Mutating a helical minibinder against 7-carboxy-7-deazaguanine synthase

The site on bacterial 7-carboxy-7-deazaguanine synthase posed a mixed chemical problem. Its loops and strands offered aromatic rings and glycine backbone among charged side chains, so a binder had to cover nonpolar surface without stranding the charges beside it. Nothing was assayed: every structure and every effect on binding was predicted by a model.

Target sequence: MEEFYTIQGEGFNSGKAAYFIRLGGCDVGCHWCDVKESWDANLHPLTSTDKIVENAIQYPGKAVVVTGGEPLIYNLNNLTQQLKAKGIVTFIETSGAYPLSGNWDWICLSPKKFKAPRKDIAPFANELKVIVFNKSDFIWAEEHAAMVSPTCKLYLQPEWSKSAEMTPLIINYVMNNPKWEISLQTHKFLNIP

Starting binder, 63 residues: QNLSEEEREETREYIESLMKRMEEVNREIEKARAAGDDARTRRLEFELEELMEDKALAVAALQ

Co-folded model of the target and the binder:
Amino acid sequence: MEEFYTIQGEGFNSGKAAYFIRLGGCDVGCHWCDVKESWDANLHPLTSTDKIVENAIQYPGKAVVVTGGEPLIYNLNNLTQQLKAKGIVTFIETSGAYPLSGNWDWICLSPKKFKAPRKDIAPFANELKVIVFNKSDFIWAEEHAAMVSPTCKLYLQPEWSKSAEMTPLIINYVMNNPKWEISLQTHKFLNIP
Amino acid sequence: QNLSEEEREETREYIESLMKRMEEVNREIEKARAAGDDARTRRLEFELEELMEDKALAVAALQ
Repeated sequence: MEEFYTIQGEGFNSGKAAYFIRLGGCDVGCHWCDVKESWDANLHPLTSTDKIVENAIQYPGKAVVVTGGEPLIYNLNNLTQQLKAKGIVTFIETSGAYPLSGNWDWICLSPKKFKAPRKDIAPFANELKVIVFNKSDFIWAEEHAAMVSPTCKLYLQPEWSKSAEMTPLIINYVMNNPKWEISLQTHKFLNIP
Repeated sequence: QNLSEEEREETREYIESLMKRMEEVNREIEKARAAGDDARTRRLEFELEELMEDKALAVAALQ
């Protein structure tokens, strides 16, 4: 697990300050990962959740972004309930491949190639952010857009290594399909985490 | 997965880009460890794990 306070760099909430909680796959104990059962109400140590919340409330941004590898491999109900009780706005970034848990003010769905999001998650997404590596990814993006609500914000983002090649193509695609917007990895230009 | 020949070629290109990025990340991990930069090392290790998963999914799709 990593925790850090920085600027959101991508998508609809780009430019907003938030406390980031990056959750990894736990095959080796970090301090809170040794207690990943704490996300399970039946096994708890509540102490790890309390510590995360204490860290988050120290910052003036009043916002938490939960991300990671895949944050939904954990049950996030207790963490998000405690954050919201402290007046913290809750954001998640997820592939959508796992059952939804937690109470979120903003759900960003960023599908992984070759691992489809669950159909029962897509209607709850506030934002769909599709990483574009090649031209066929525009078709893949439209397939996901068909699964989300009509109010979902739709973003196309160039894959970092393909940015020079794909950015002009994405610009042209957005101009011809204006339901989409372009997302950039602004944190890479700002030299922040 | 039932990929067309064009889709299979695109997937191979994607795998190559992931492998190139993984090589870069491994070099950056070595530099960060040598500098004692534990925070940067952890961020790079997270990126490497994500790249490994993405590659594994793409490789499986070709089989």

Binder helix 1 lay against target K113, F114, F133 and S136. Helix 2 ran from target E2 and R22 toward K112, F114 and K115. Each mutant was built on, and compared with, the best design so far, called the reference.

The first mutant was Y14W+R21Q, in helix 1. Y14 had packed against target K113, F114 and F133, while R21 had no steady contact. Adding these mutations was predicted to tighten binding, and the mutant became the reference. W14 touched target K113, F133 and E159, and Q21 hydrogen-bonded to E159 while resting against W160 and S161. The larger indole and the neutral amide probably extended the interface together, though their shares could not be separated.

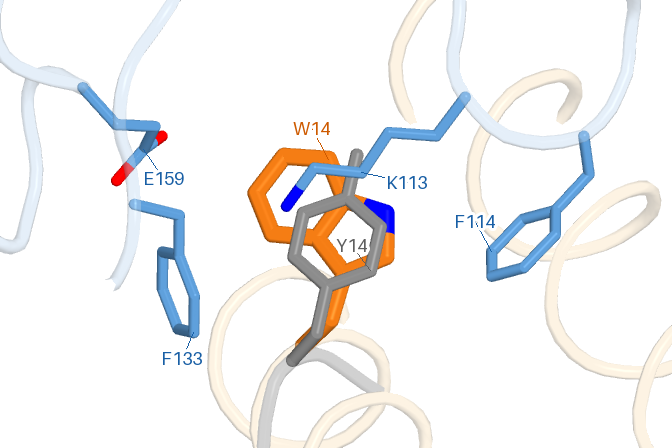
Y14W beside target K113, F114, F133 and E159, with the old side chain gray, the new one orange and target residues blue. Only one of the repeated predictions is pictured each time, with dashes for its possible hydrogen bonds; some don't hold up in repeat predictions, and the text doesn't count them.

F46L+E53I changed helix 2, where F46 had lain on target R22, L23 and G24 and E53 had no lasting partner. Applied to the reference, the pair yielded a tighter predicted binder and was carried forward. L46 packed against target E2 and R22, and I53 reached W32. Binder R42 also gained a salt bridge to target D27, and binder E49 a hydrogen bond to the backbone of G25. The smaller leucine may have let the helix settle, or isoleucine may have helped by covering the tryptophan.

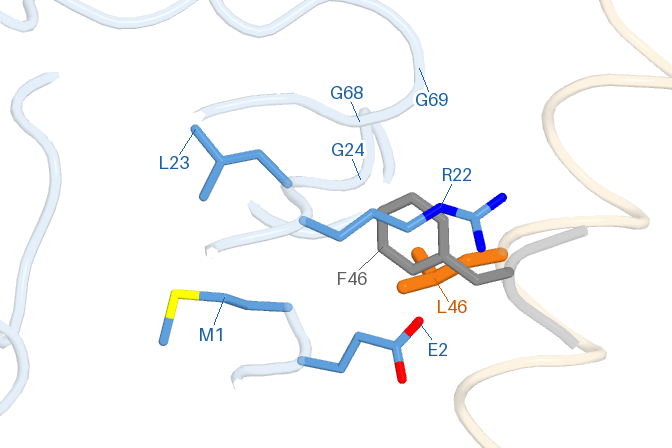
F46L among target M1, E2, R22, L23, G24, G68 and G69.

In E13Y+E49R, the helix 1 glutamate had only grazed target F133, while the helix 2 glutamate had touched G24 and bonded to the backbone of G25. Benchmarked against the reference, the mutant ranked far lower for predicted binding. The model could not place it with confidence. Arginine cannot accept a backbone hydrogen bond as a carboxylate can, a plausible cause, although the tyrosine may have contributed.

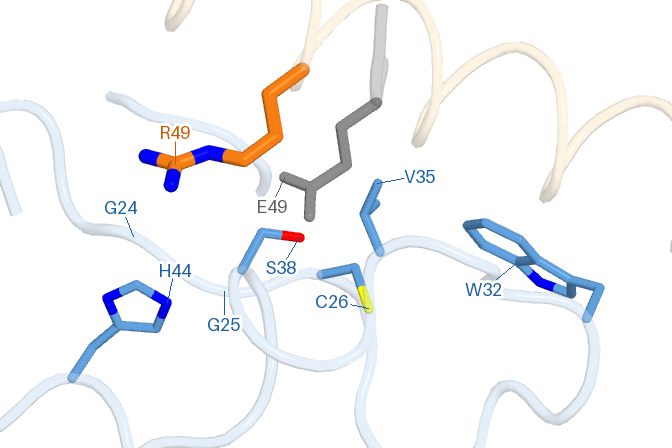
E49R near target G24, G25, C26, W32, V35, S38 and H44.

E10R+R43L+E47A+D54S replaced four charged residues. E10 had touched target N134 and hydrogen-bonded to S136, R43 and D54 had formed salt bridges with target E2 and K112, and E47 had brushed R22. Predicted binding deteriorated sharply, and no reliable bound structure emerged. Removing polar anchors from both helices at once probably left too little to hold the binder in register.

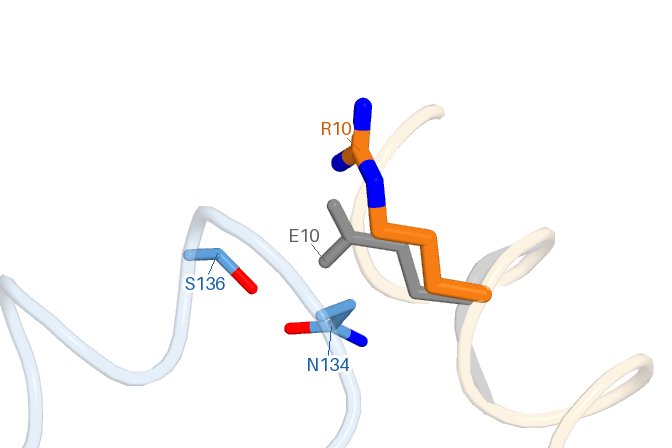
E10R beside target N134 and S136, with the mutant laid onto the earlier design's pose.

E13L+L46I altered the light contact of E13 with target F133 and the packing of L46 on target E2 and R22. With these mutations, binding was expected to be weaker. L13 still hardly reached F133, and I46 kept both partners and added M1. Binder R42 traded its salt bridge with target D27 for contact with E2. Isoleucine branches close to the backbone and may have fitted less well, but the contacts did not establish a cause.

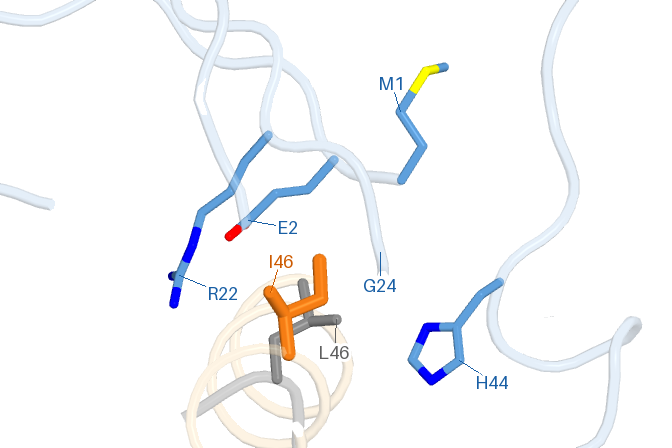
L46I with target M1, E2, R22, G24 and H44.

Next came L3M+A39P+L57M+A61Q. L3, in a loop, had no steady contact. In helix 2, A39 had skimmed target E2, L57 had packed on K112 and K115, and A61 on F114. The combination yielded a much looser binder in the prediction. All four positions kept their contact patterns, while binder I53 gained target C26 and the R42 bridge to target D27 disappeared. These shifts explained little. Proline might have distorted the helix, or polar glutamine might have suited the phenyl ring poorly.

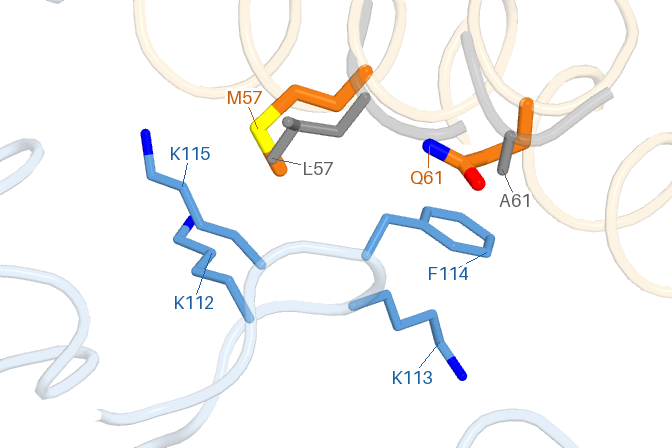
L57M and A61Q against target K112, K113, F114 and K115.

E10A+L46M+E47R+I53F changed the residue bonded to target S136 and N134's neighbor on the binder, E10, along with L46 on target E2 and R22, E47 at the edge of R22, and I53 on W32. Set against the reference, it ranked far lower in computed binding. A10 lost the hydrogen bond, M46 lay on target M1, R22 and L23, and R47 found no stable partner. F53 spread over target W32, C33 and K112, and binder E13 gained packing on F133 and a salt bridge to K162. The additions apparently could not offset the lost hydrogen bond or a positive charge placed near target R22.

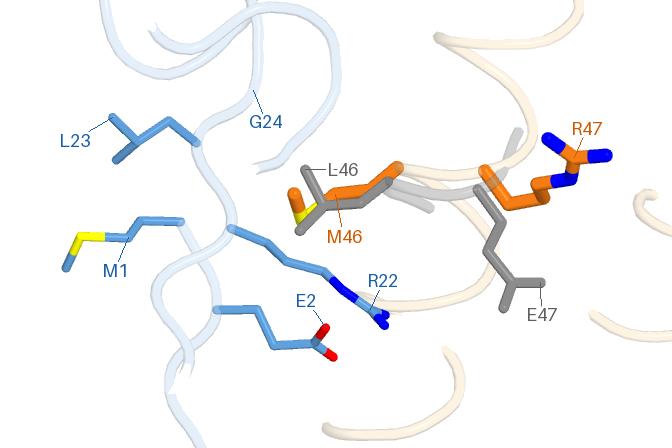
L46M and E47R near target M1, E2, R22, L23 and G24.

W14F+E50Y involved both helices. W14 had contacted target K113, F133 and E159, and E50 had paired with target R22 while touching G69 and bonding to its backbone. Modelled binding fell well below that of the reference. F14 touched only target F114 and F133. Y50 packed on G68 and G69 and bonded to the backbone of L23, but the salt bridge to R22 was gone, as was that from binder R42 to D27. A shorter ring and an arginine deprived of its counter-charge were both likely costs.

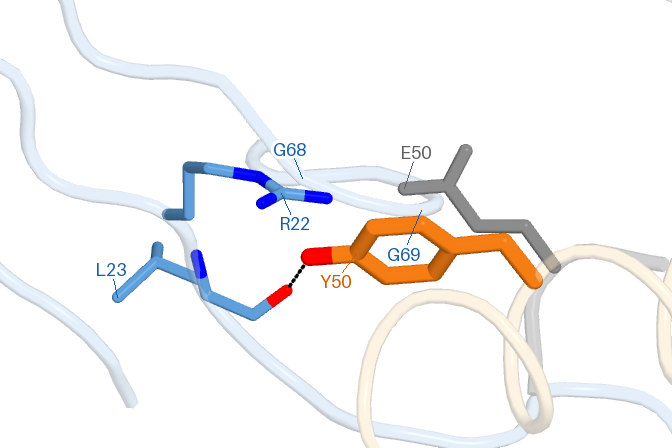
E50Y among target R22, L23, G68 and G69.

D38P+E47D+I53V+A56S lay wholly in helix 2. D38 and A56 had no persistent contacts, E47 had just reached target R22, and I53 had rested on W32. Adding the set was predicted to make binding tighter, and it became the new reference. D47 formed a salt bridge with target R22, and binder R43 gained a backbone hydrogen bond to the same residue. P38 and S56 stayed clear of the target, and V53 left W32 and only grazed K112. The shorter acid probably met the arginine at a better angle, though it was not tested alone. The bridge from binder R42 to target D27 vanished here too, so neither it nor the W32 contact appeared essential.

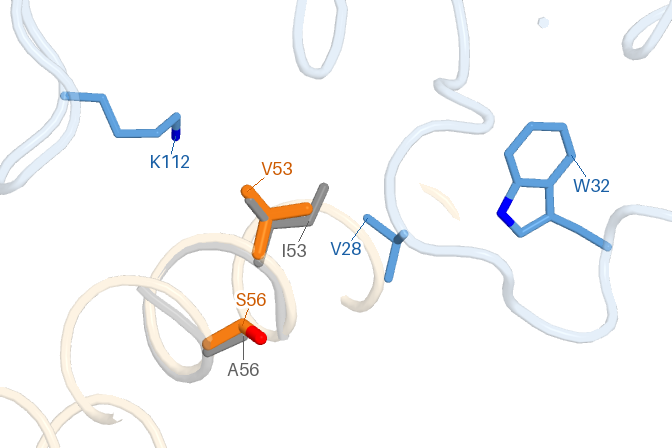
I53V and A56S near target V28, W32 and K112.

E10Q+E13K altered two helix 1 acids, one hydrogen-bonded to target S136 and the other in faint contact with F133. The pair yielded a far looser predicted binder, with no dependable placement on the target. Making this face more positive may have disfavored its approach to the lysine-rich loop nearby.

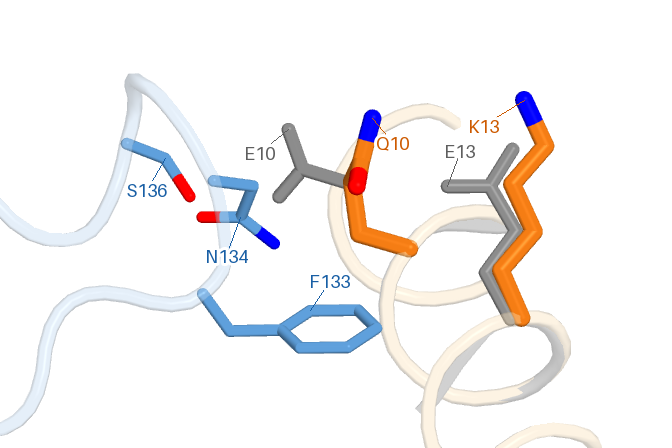
E10Q and E13K beside target F133, N134 and S136, with the mutant laid onto the earlier design's pose.

E10Q+L57F repeated the change at the S136 contact and replaced the leucine lying on target K112 and K115. Compared with the reference, it ranked lower for predicted binding. Q10 kept the hydrogen bond and F57 kept both lysines, so the contacts left the decline unexplained. Because this mutant still docked, E10Q alone was probably not what unseated the previous one, which pointed to E13K or the combination.

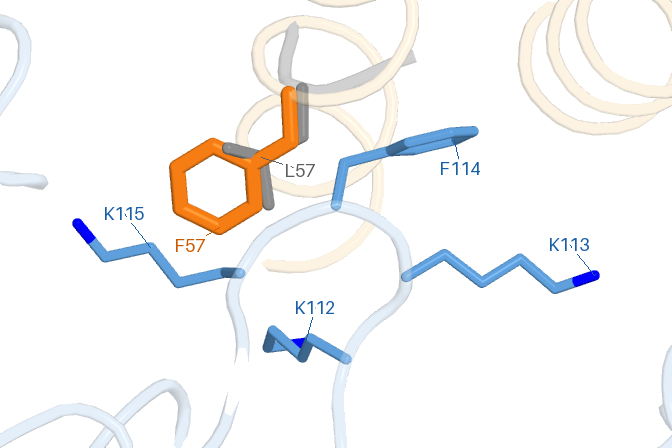
L57F against target K112, K113, F114 and K115.

In S17I+E49L+D54F+A58M, S17 had packed on target F133 and hydrogen-bonded to S161. E49 had bonded to the backbone of target G25, D54 had paired with K112, and A58 had sat against F114. Predicted binding deteriorated greatly, and the complex could not be modelled with confidence. Three polar interactions had lost their binder partners to hydrophobic side chains, and the extra bulk may also have held the surfaces apart.

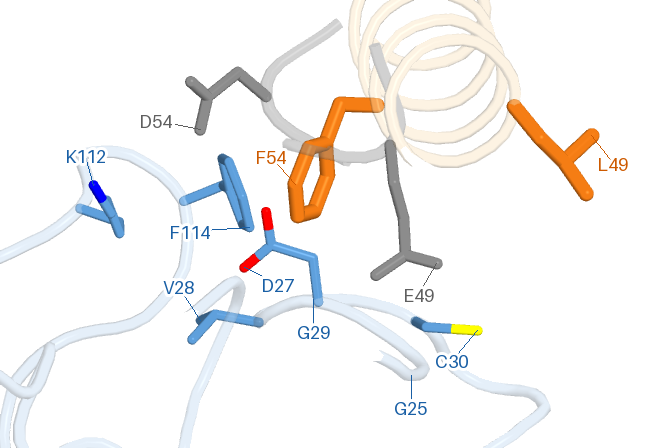
D54F and E49L with target G25, D27, V28, G29, C30, K112 and F114.

W14M+A61M put methionine in place of the tryptophan on target K113, F133 and E159 and the alanine on F114. These mutations were expected to make binding much weaker. M14, like F14 earlier, touched only target F114 and F133. M61 remained on F114, but binder L57 lost both K112 and K115. Methionine probably lacked the reach of the indole at one position, and may have wedged helix 2 away at the other.

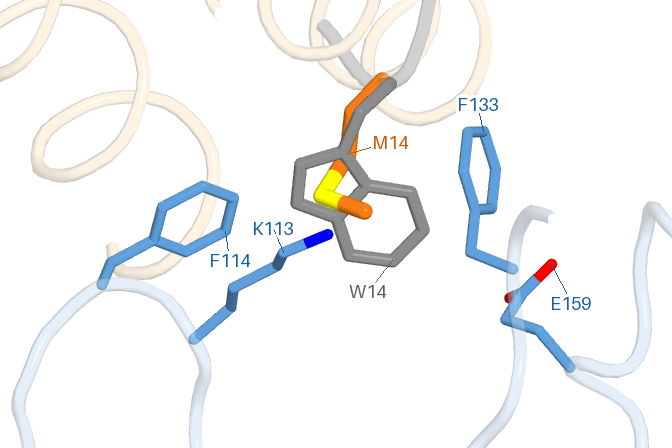
W14M among target K113, F114, F133 and E159.

D54E+L57E changed the aspartate paired with target K112 and the leucine packed on K112 and K115. Applied to the reference, it yielded a much looser modelled binder. E54 made no salt bridge and barely reached K112, while E57 only brushed K112, F114 and K115. Binder E49 gained some packing on target G25. Negative charge near lysines was evidently not sufficient: the length of aspartate, and leucine's cover of the lysine methylenes, seemed to matter.

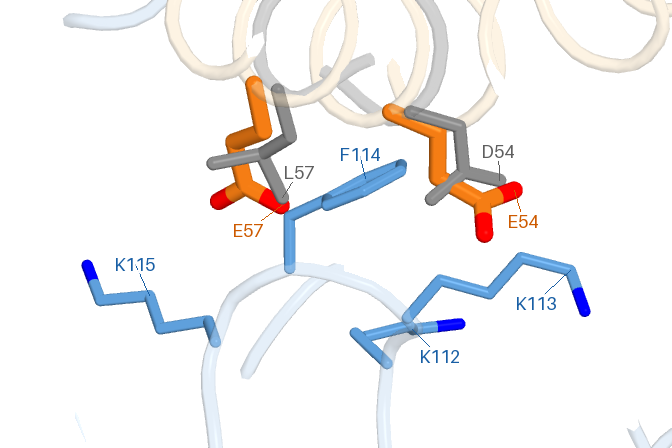
L57E and D54E beside target K112, K113, F114 and K115.

L46K+A61V replaced the leucine on target E2 and R22 and the alanine on F114. Benchmarked against the reference, the mutant ranked far lower for predicted binding. K46 left E2, stayed on R22 and formed a salt bridge with target D27, while V61 still touched F114. The new bridge may have been outweighed by a cation lying against an arginine, or by a branched side chain that suits helices less well than alanine.

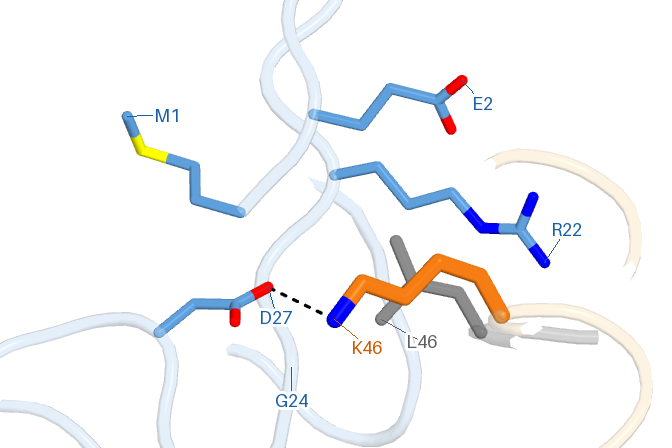
L46K with target M1, E2, R22, G24 and D27.

The best design overall was the reference set by D38P+E47D+I53V+A56S. Relative to the start it carried Y14W+R21Q+D38P+F46L+E47D+E53V+A56S, its predicted binding was far better, and its interface was modelled with confidence.

Final binder: QNLSEEEREETREWIESLMKQMEEVNREIEKARAAGDPARTRRLELDLEELMVDKSLAVAALQ

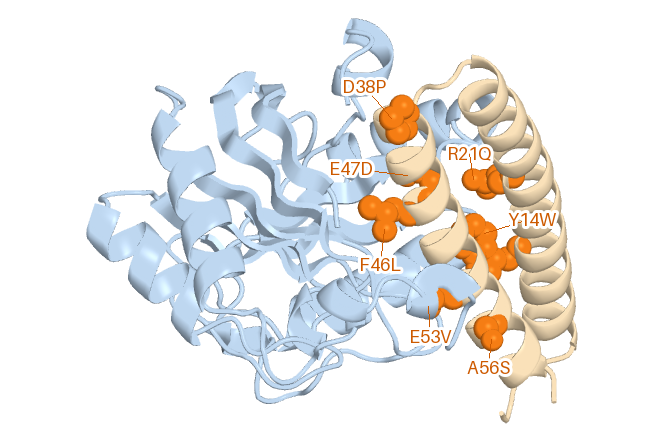
The whole final complex, with the target pale blue, the binder pale orange and side chains that differ from the start as orange spheres.

Since mutations always came in groups, the preferences at single positions remained inferences. On helix 1, the predictions favored a large aromatic, W14, spanning target K113, F133 and E159. Around it, E10, S17 and Q21 supplied hydrogen bonds to target S136, S161 and E159, and T11 packed on F114. On helix 2, they favored well-placed charges: R43 for target E2, D47 and E50 for R22, E49 for the G25 backbone, and the short D54 for K112. The favored nonpolar residues were leucine at 46 against target E2 and R22, leucine at 57 along K112 and K115, and alanines at 58 and 61 against F114.

The predictions disfavored mutants that traded these polar anchors for hydrophobic bulk, shrank W14, enlarged the alanines, or put positive charge at binder positions 10, 13, 46, 47 or 49. New contacts did not by themselves mean better predicted binding, and what seemed to count was side-chain length and charge matched to each part of the site.